Substitutions in an antibody Fv against an Aeromonas DUF1090 domain-containing protein

Target sequence: MWKSVGTGLLLLASQAHASQPVGCDARLQAVNDQLVFAKAHNNSGEIAGLESAARNIKTYCTDEGLLEEQQQRVSQRQREVTERQRDLQEATAGGKPEKIAKRQAKLEASQTQLLEAQRELEALKRLVGK

Starting Fv, heavy chain (HC) and light chain (LC): VH: QVQLQESGPGLVKPSQTLSLTCTVSAYSITDGSFWNWIRQHPGKGLEWIGYILNSGITSYNPSLKSRVTISRDTSKNQFSLKLSSVTAADTAVYYCARLPVELDSSSWGQGTTLTVSS VL: DIQMTQSPSSLSASVGDRVTITCRASQNINKLLAWYQQKPGKVPKPLIYSASTLQSGVPSRFSGSGSGTDFTLTISSLQPEDVATYFCHQDHGLWSTFGAGTKLELK

A model of the two together, with the target as the first chain:
Amino acid sequence: MWKSVGTGLLLLASQAHASQPVGCDARLQAVNDQLVFAKAHNNSGEIAGLESAARNIKTYCTDEGLLEEQQQRVSQRQREVTERQRDLQEATAGGKPEKIAKRQAKLEASQTQLLEAQRELEALKRLVGK
Amino acid sequence: QVQLQESGPGLVKPSQTLSLTCTVSAYSITDGSFWNWIRQHPGKGLEWIGYILNSGITSYNPSLKSRVTISRDTSKNQFSLKLSSVTAADTAVYYCARLPVELDSSSWGQGTTLTVSS
Amino acid sequence: DIQMTQSPSSLSASVGDRVTITCRASQNINKLLAWYQQKPGKVPKPLIYSASTLQSGVPSRFSGSGSGTDFTLTISSLQPEDVATYFCHQDHGLWSTFGAGTKLELK
């Protein structure tokens, strides 16, 4: 049923926050907030896209579907961390400090993204599974 | 969501130093990421200027390296570009950006126009 | 240094056409490549990361493929709102490079 809305915005994008709302209602509110901004600036192409996204959320979004989608996102983030770990190992064997520093920074970024995705998964589990 | 905003002068005279600042919100610049400056000449493509890592290590486009300094102020969550000895050829829109090509967390600032004119 | 050769430099197509844009890296960059869309007067917008993974919120008519040195962005059925300039971006080398861009226009 729930396939893809085309908007991947979850209101949990911020790292420096307390708790963030999750779920279909939060997703719809985020689209509606963007719609207010787009209308204020007369961006007709963006308005049309956001109106379509809002209709799709109202029609097709389920919190159970979002949970399943988030589980897949966490799995993807874990694979990305594993790949960046391999990249760092290769750069370390090559011994060039600038390459090592770059690969370390990429690994750290992927670890941060995994942590963010895991926190969102926990919030969705609480929303759905009570 | 990470938000980036450029600030700086719109007009600079030849031979002066351009100084731009990027203010980052909703993400600490000391977390693992690459903090980039990119520019776009009128009607042209994107040119990478350089980045500063969360560790403070910098990397610069070789064609600009002798004139570029990228620095940061972690207490203000800002990073900055200085480009010395500007000429009309430096007229462009300047963007700050976070651009991990392997993650879905790319974010661009709005861009700020710099005109170099005598 | 890693150079990105993007082709074609410009392209005209009709609504409904399949559009293909390519980037070639001078060295292996694994899948460390992204695609961006830039409309006139706007900031670049991310479309694809890791060569083939669609950015959230991007229509499914966009897809990316490739690994190593040859990469492709495909629009399966062109829409009027897809008129833009498209850039590839690599970040495997010590410094980043962008392709020169492909300007896509409607016939």

The site was a largely helical surface spanning target Arg73 to Arg84 and Glu98 to Gln113. Binder residues are marked HC or LC, and all others are the target's; numbering is sequential along each chain, not by an antibody scheme. All structures and binding outcomes here were computed, with no measurements behind them. Each trial modified the working design, the best one so far, and was compared with it.

Trial 1 paired HC Y51D with LC T53V, and predicted affinity was far lower. HC Tyr51 had rested against Lys102, while LC Thr53 only grazed Gln76. Aspartate is probably too short to replace that ring, despite its complementary charge, but the variant had no reliable pose to check.

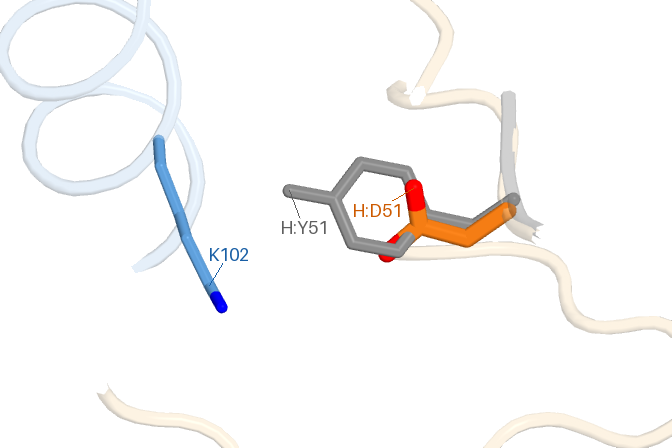
HC Y51D near target Lys102, overlaid on the earlier pose, with the old side chain gray, the new one orange and target residues blue. In every panel, a dashed line is a polar contact in that particular model; the text counts only contacts that most of the models share.

In trial 2, HC A26I with LC D91S was computed to be strongly unfavorable. HC Ala26 had only brushed Ala16, but LC Asp91 had formed salt bridges with Lys102 and Lys106. The model could not place this variant confidently; the lost negative charge was the likelier cause.

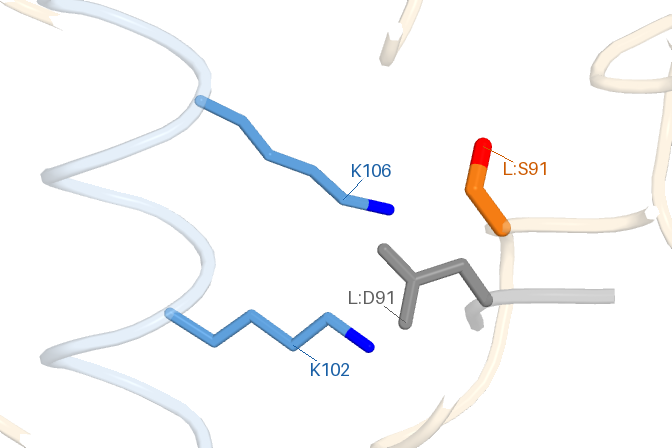
LC D91S with target Lys102 and Lys106.

HC F34R and HC L53F made trial 3 much less likely to bind, by the model. HC Phe34 had packed against Lys102, Ala105 and Lys106, and HC Leu53 against Ala105. No dependable pose emerged. An aromatic ring suits the hydrocarbon stems of lysines, whereas arginine might repel their charged tips.

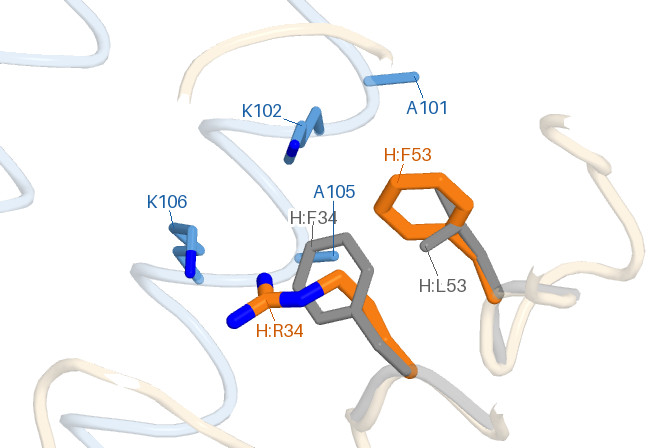
HC F34R and HC L53F overlaid on the earlier pose, with target Ala101, Lys102, Ala105 and Lys106.

Trial 4 combined HC L53F with LC D91M, and the predicted effect was strongly negative. The pose was again uncertain. Methionine cannot reproduce the salt bridges of LC Asp91, so the result need not have reflected a problem with a ring at HC 53.

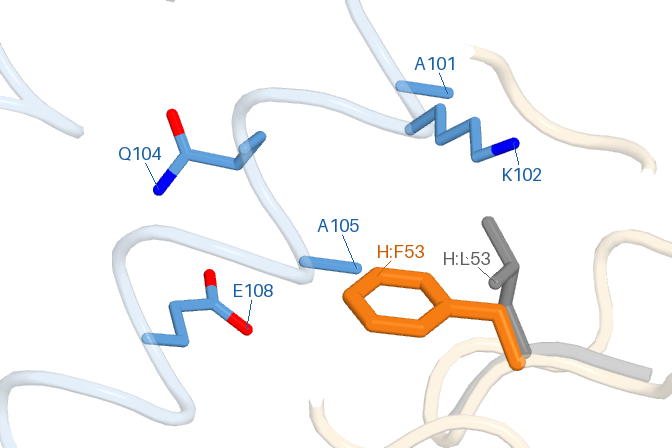
HC L53F overlaid on the earlier pose, with target Ala101, Lys102, Gln104, Ala105 and Glu108.

With HC E102M and HC L103E in trial 5, predicted affinity was lower. HC Glu102 had packed on Arg84 and paired with Lys106; methionine lay against Gln113 instead. HC Leu103 had covered Glu80, Ala109, Ser110 and Gln113, while glutamate found no stable partner. The pose shifted, and new hydrogen bonds from LC Asn30 and LC Tyr49 apparently did not repay the lost salt bridge and packing.

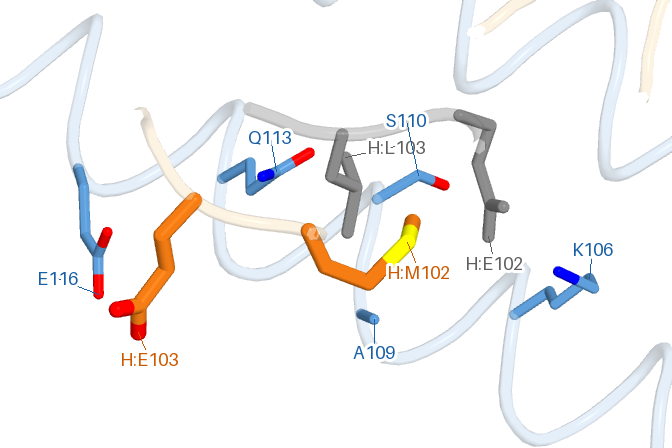
HC L103E and HC E102M, with the old binder overlaid on the new pose, near target Lys106, Ala109, Ser110, Gln113 and Glu116.

Trial 6 introduced HC G32H and HC P100I, which were computed to be favorable and entered the working design. HC Gly32 had hardly reached the target, whereas histidine hydrogen-bonded to Glu108 and packed against it and Ala109. HC Ile100 lightly touched Lys106 and Ala109, where proline had made no lasting contact. Elsewhere, LC Asn30 gained a hydrogen bond to Glu90 and HC Asp104 lost its salt bridge to Arg73. Filling unused space along the helix plausibly helped, though neither substitution was tested alone.

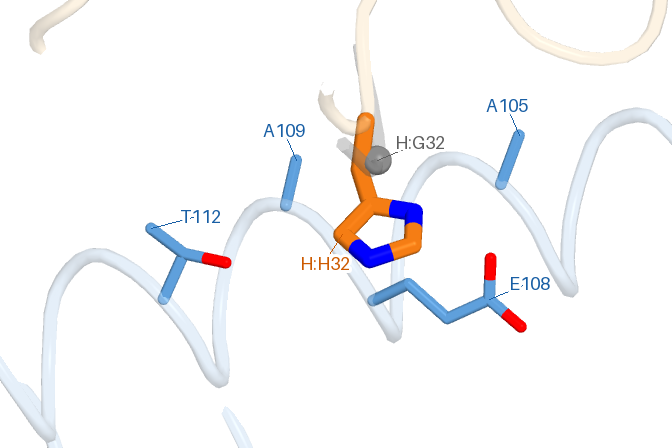
HC G32H with target Ala105, Glu108, Ala109 and Thr112.

For HC L53Y with LC H92Y, trial 7, predicted affinity was higher, and both were carried forward. HC Leu53 had by then been only skimming Ala105; the larger tyrosine packed on both Ala105 and Lys102. LC Tyr92 retained the histidine's backbone hydrogen bond to Arg103. HC Tyr51 switched from packing on Lys102 to hydrogen bonding with it, and HC Ile100 settled against Lys106. Better enclosure of these lysines may explain the pair's gain.

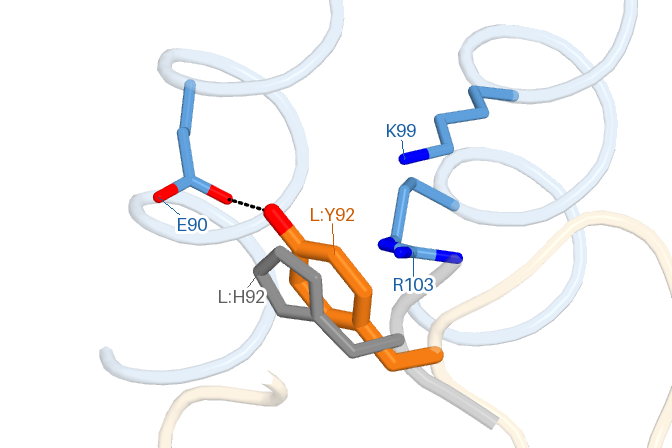
LC H92Y with target Glu90, Lys99 and Arg103.

Trial 8 carried LC K31S and LC L94T and was far less likely to bind, by the model. LC 31 made no consistent contact as either residue. LC Thr94 kept the leucine's packing on Glu98 and added a backbone hydrogen bond to Lys102. HC Ile100 lost its packing on Lys106, but the contacts did not account for so large a drop.

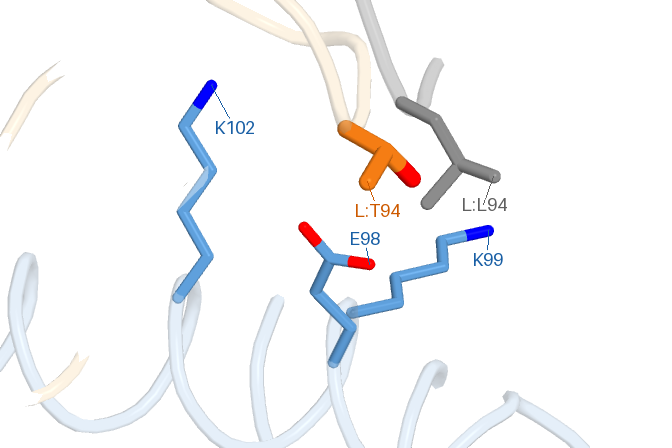
LC L94T with target Glu98, Lys99 and Lys102.

HC F34R and LC Y49K, in trial 9, had a strongly negative predicted effect. They removed the ring lying across Lys102, Ala105 and Lys106, and the framework tyrosine that packed on and hydrogen-bonded to Glu80. No trustworthy pose resulted. Extra positive charge probably suited this lysine- and arginine-rich surface poorly.

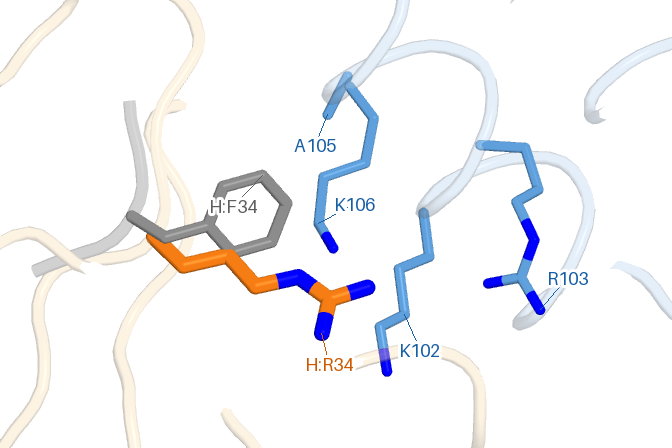
HC F34R overlaid on the earlier pose, with target Lys102, Arg103, Ala105 and Lys106.

In trial 10, HC Y51D with LC N30D gave much lower predicted affinity. HC Asp51 lost the tyrosine's hydrogen bond to Lys102 and formed no salt bridge in its place. In a shifted pose, LC Asp30 traded the asparagine's bond to Glu90 for a salt bridge with Arg84, but also sat near the like-charged Glu83. As in trial 1, adding an acid seemed no substitute for the tyrosine's reach.

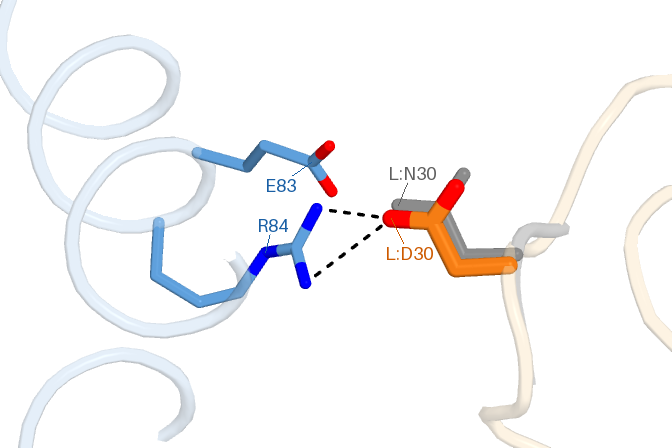
LC N30D, with the old binder overlaid on the new pose, near target Glu83 and Arg84.

Trial 11, HC F34S with LC T53Y, was computed to be highly unfavorable. Serine kept none of the phenylalanine's packing, and LC Tyr53 only brushed Gln76 and Arg79, little more than threonine had managed. The binder shifted. Since serine is neutral, this suggested that losing the ring mattered in the arginine variants too.

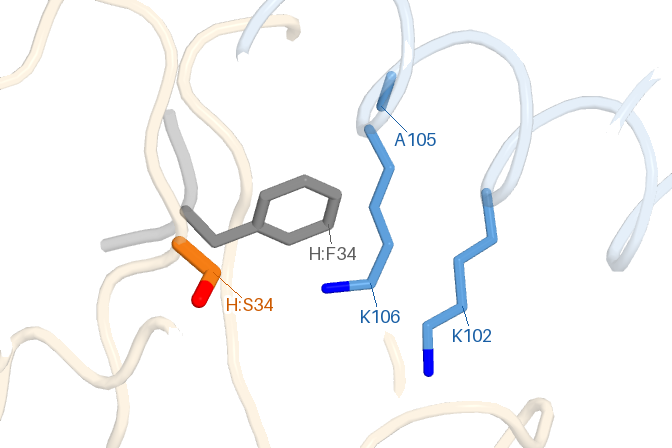
HC F34S with target Lys102, Ala105 and Lys106.

LC D91E and LC Y92R left trial 12 much less likely to bind, by the model. Both backbone hydrogen bonds survived, but the longer LC Glu91 kept the salt bridge to Lys106 and lost the one to Lys102. LC Arg92 brought positive charge close to Arg103. Either the altered acid geometry or that repulsion could have been responsible.

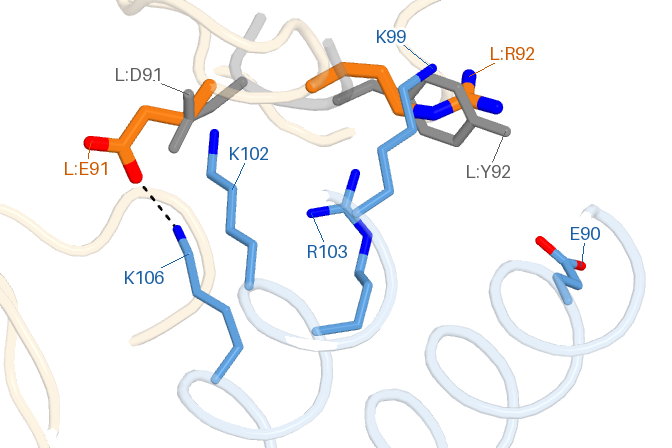
LC D91E and LC Y92R with target Glu90, Lys99, Lys102, Arg103 and Lys106.

The predicted effect of HC D31L with HC E102Y, trial 13, was negative. HC Leu31 made glancing contacts where aspartate had no steady ones. HC Tyr102 packed on Glu80, Arg84 and Lys106 and hydrogen-bonded to the Lys106 backbone, but gave up the glutamate's salt bridge. The pose moved, and HC Phe34, HC Ile100 and HC Leu103 each lost packing, which may have outweighed the new contacts.

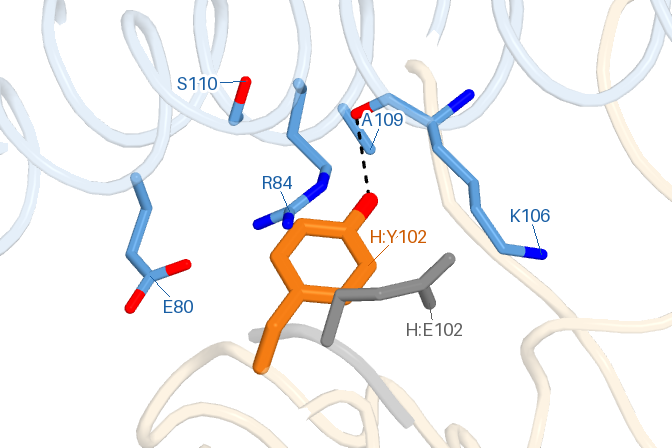
HC E102Y with target Glu80, Arg84, Lys106, Ala109 and Ser110.

Trial 14 made HC Y53A and LC Y92R, and predicted affinity fell sharply. Alanine lost the tyrosine's packing on Lys102 and Ala105, and the neighboring HC Tyr51 lost its hydrogen bond. LC Arg92 kept the backbone bond and gained a salt bridge with Glu90, yet again lay near Arg103. Lost packing and repulsion likely outweighed that bridge.

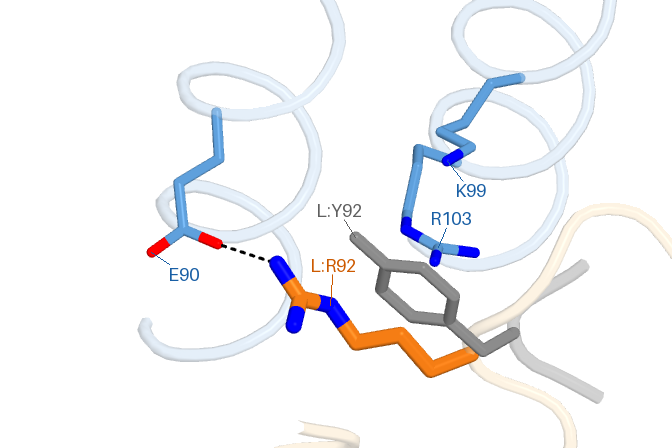
LC Y92R with target Glu90, Lys99 and Arg103.

In trial 15, LC N30K with LC D91S was computed to be very unfavorable. LC Asn30 had bonded to Glu90, and LC Asp91 to Lys102 and Lys106. The variant could not be placed reliably, like the earlier ones lacking an acid at LC 91, which pointed to that charge as an anchor.

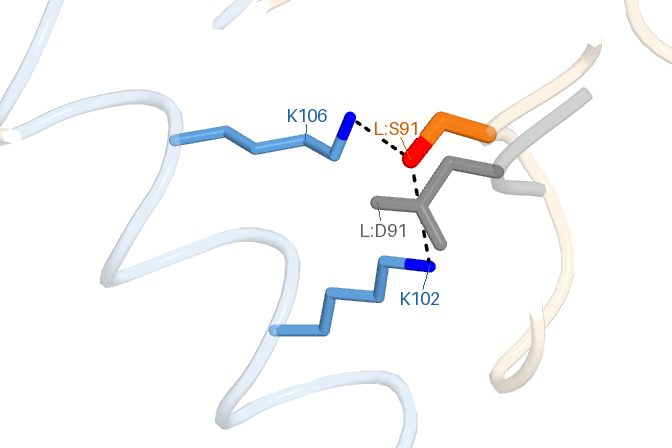
LC D91S with target Lys102 and Lys106.

The best design came from trial 7 and carried HC G32H, HC L53Y, HC P100I and LC H92Y. Its predicted affinity was far higher than the starting design's, with moderate confidence in the modelled interface.

Final sequences: VH: QVQLQESGPGLVKPSQTLSLTCTVSAYSITDHSFWNWIRQHPGKGLEWIGYIYNSGITSYNPSLKSRVTISRDTSKNQFSLKLSSVTAADTAVYYCARLIVELDSSSWGQGTTLTVSS VL: DIQMTQSPSSLSASVGDRVTITCRASQNINKLLAWYQQKPGKVPKPLIYSASTLQSGVPSRFSGSGSGTDFTLTISSLQPEDVATYFCHQDYGLWSTFGAGTKLELK

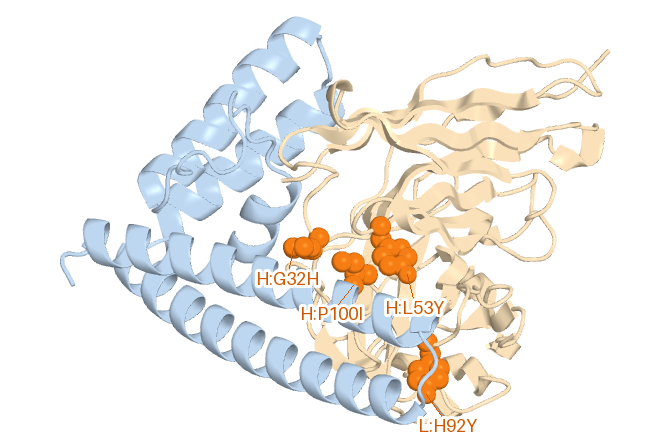
The final complex, with the target pale blue, the binder pale orange and side chains that differ from the start as orange spheres.

Overall, the predictions favored surrounding Lys102 and Lys106 with both packing and well-placed acids. That meant aromatic rings at HC 34, 51 and 53, isoleucine at HC 100, aspartate at LC 91 and glutamate at HC 102. Further along the helix, HC His32 supplied a hydrogen bond to Glu108 and HC Leu103 covered Ala109 and Ser110. HC Asp104, LC Tyr49 and LC Asn30 held Arg77, Glu80 and Glu90 respectively, while LC Tyr92, LC Gly93 and LC Leu94 lined the stretch from Glu98 to Arg103.

The predictions disfavored replacing those rings with small or charged residues, removing or lengthening the LC 91 acid, neutralizing HC 102, and putting positive charge near Lys102, Arg103 or Lys106. Because substitutions always came in pairs, these preferences remain inferences, best supported where the same position was varied repeatedly.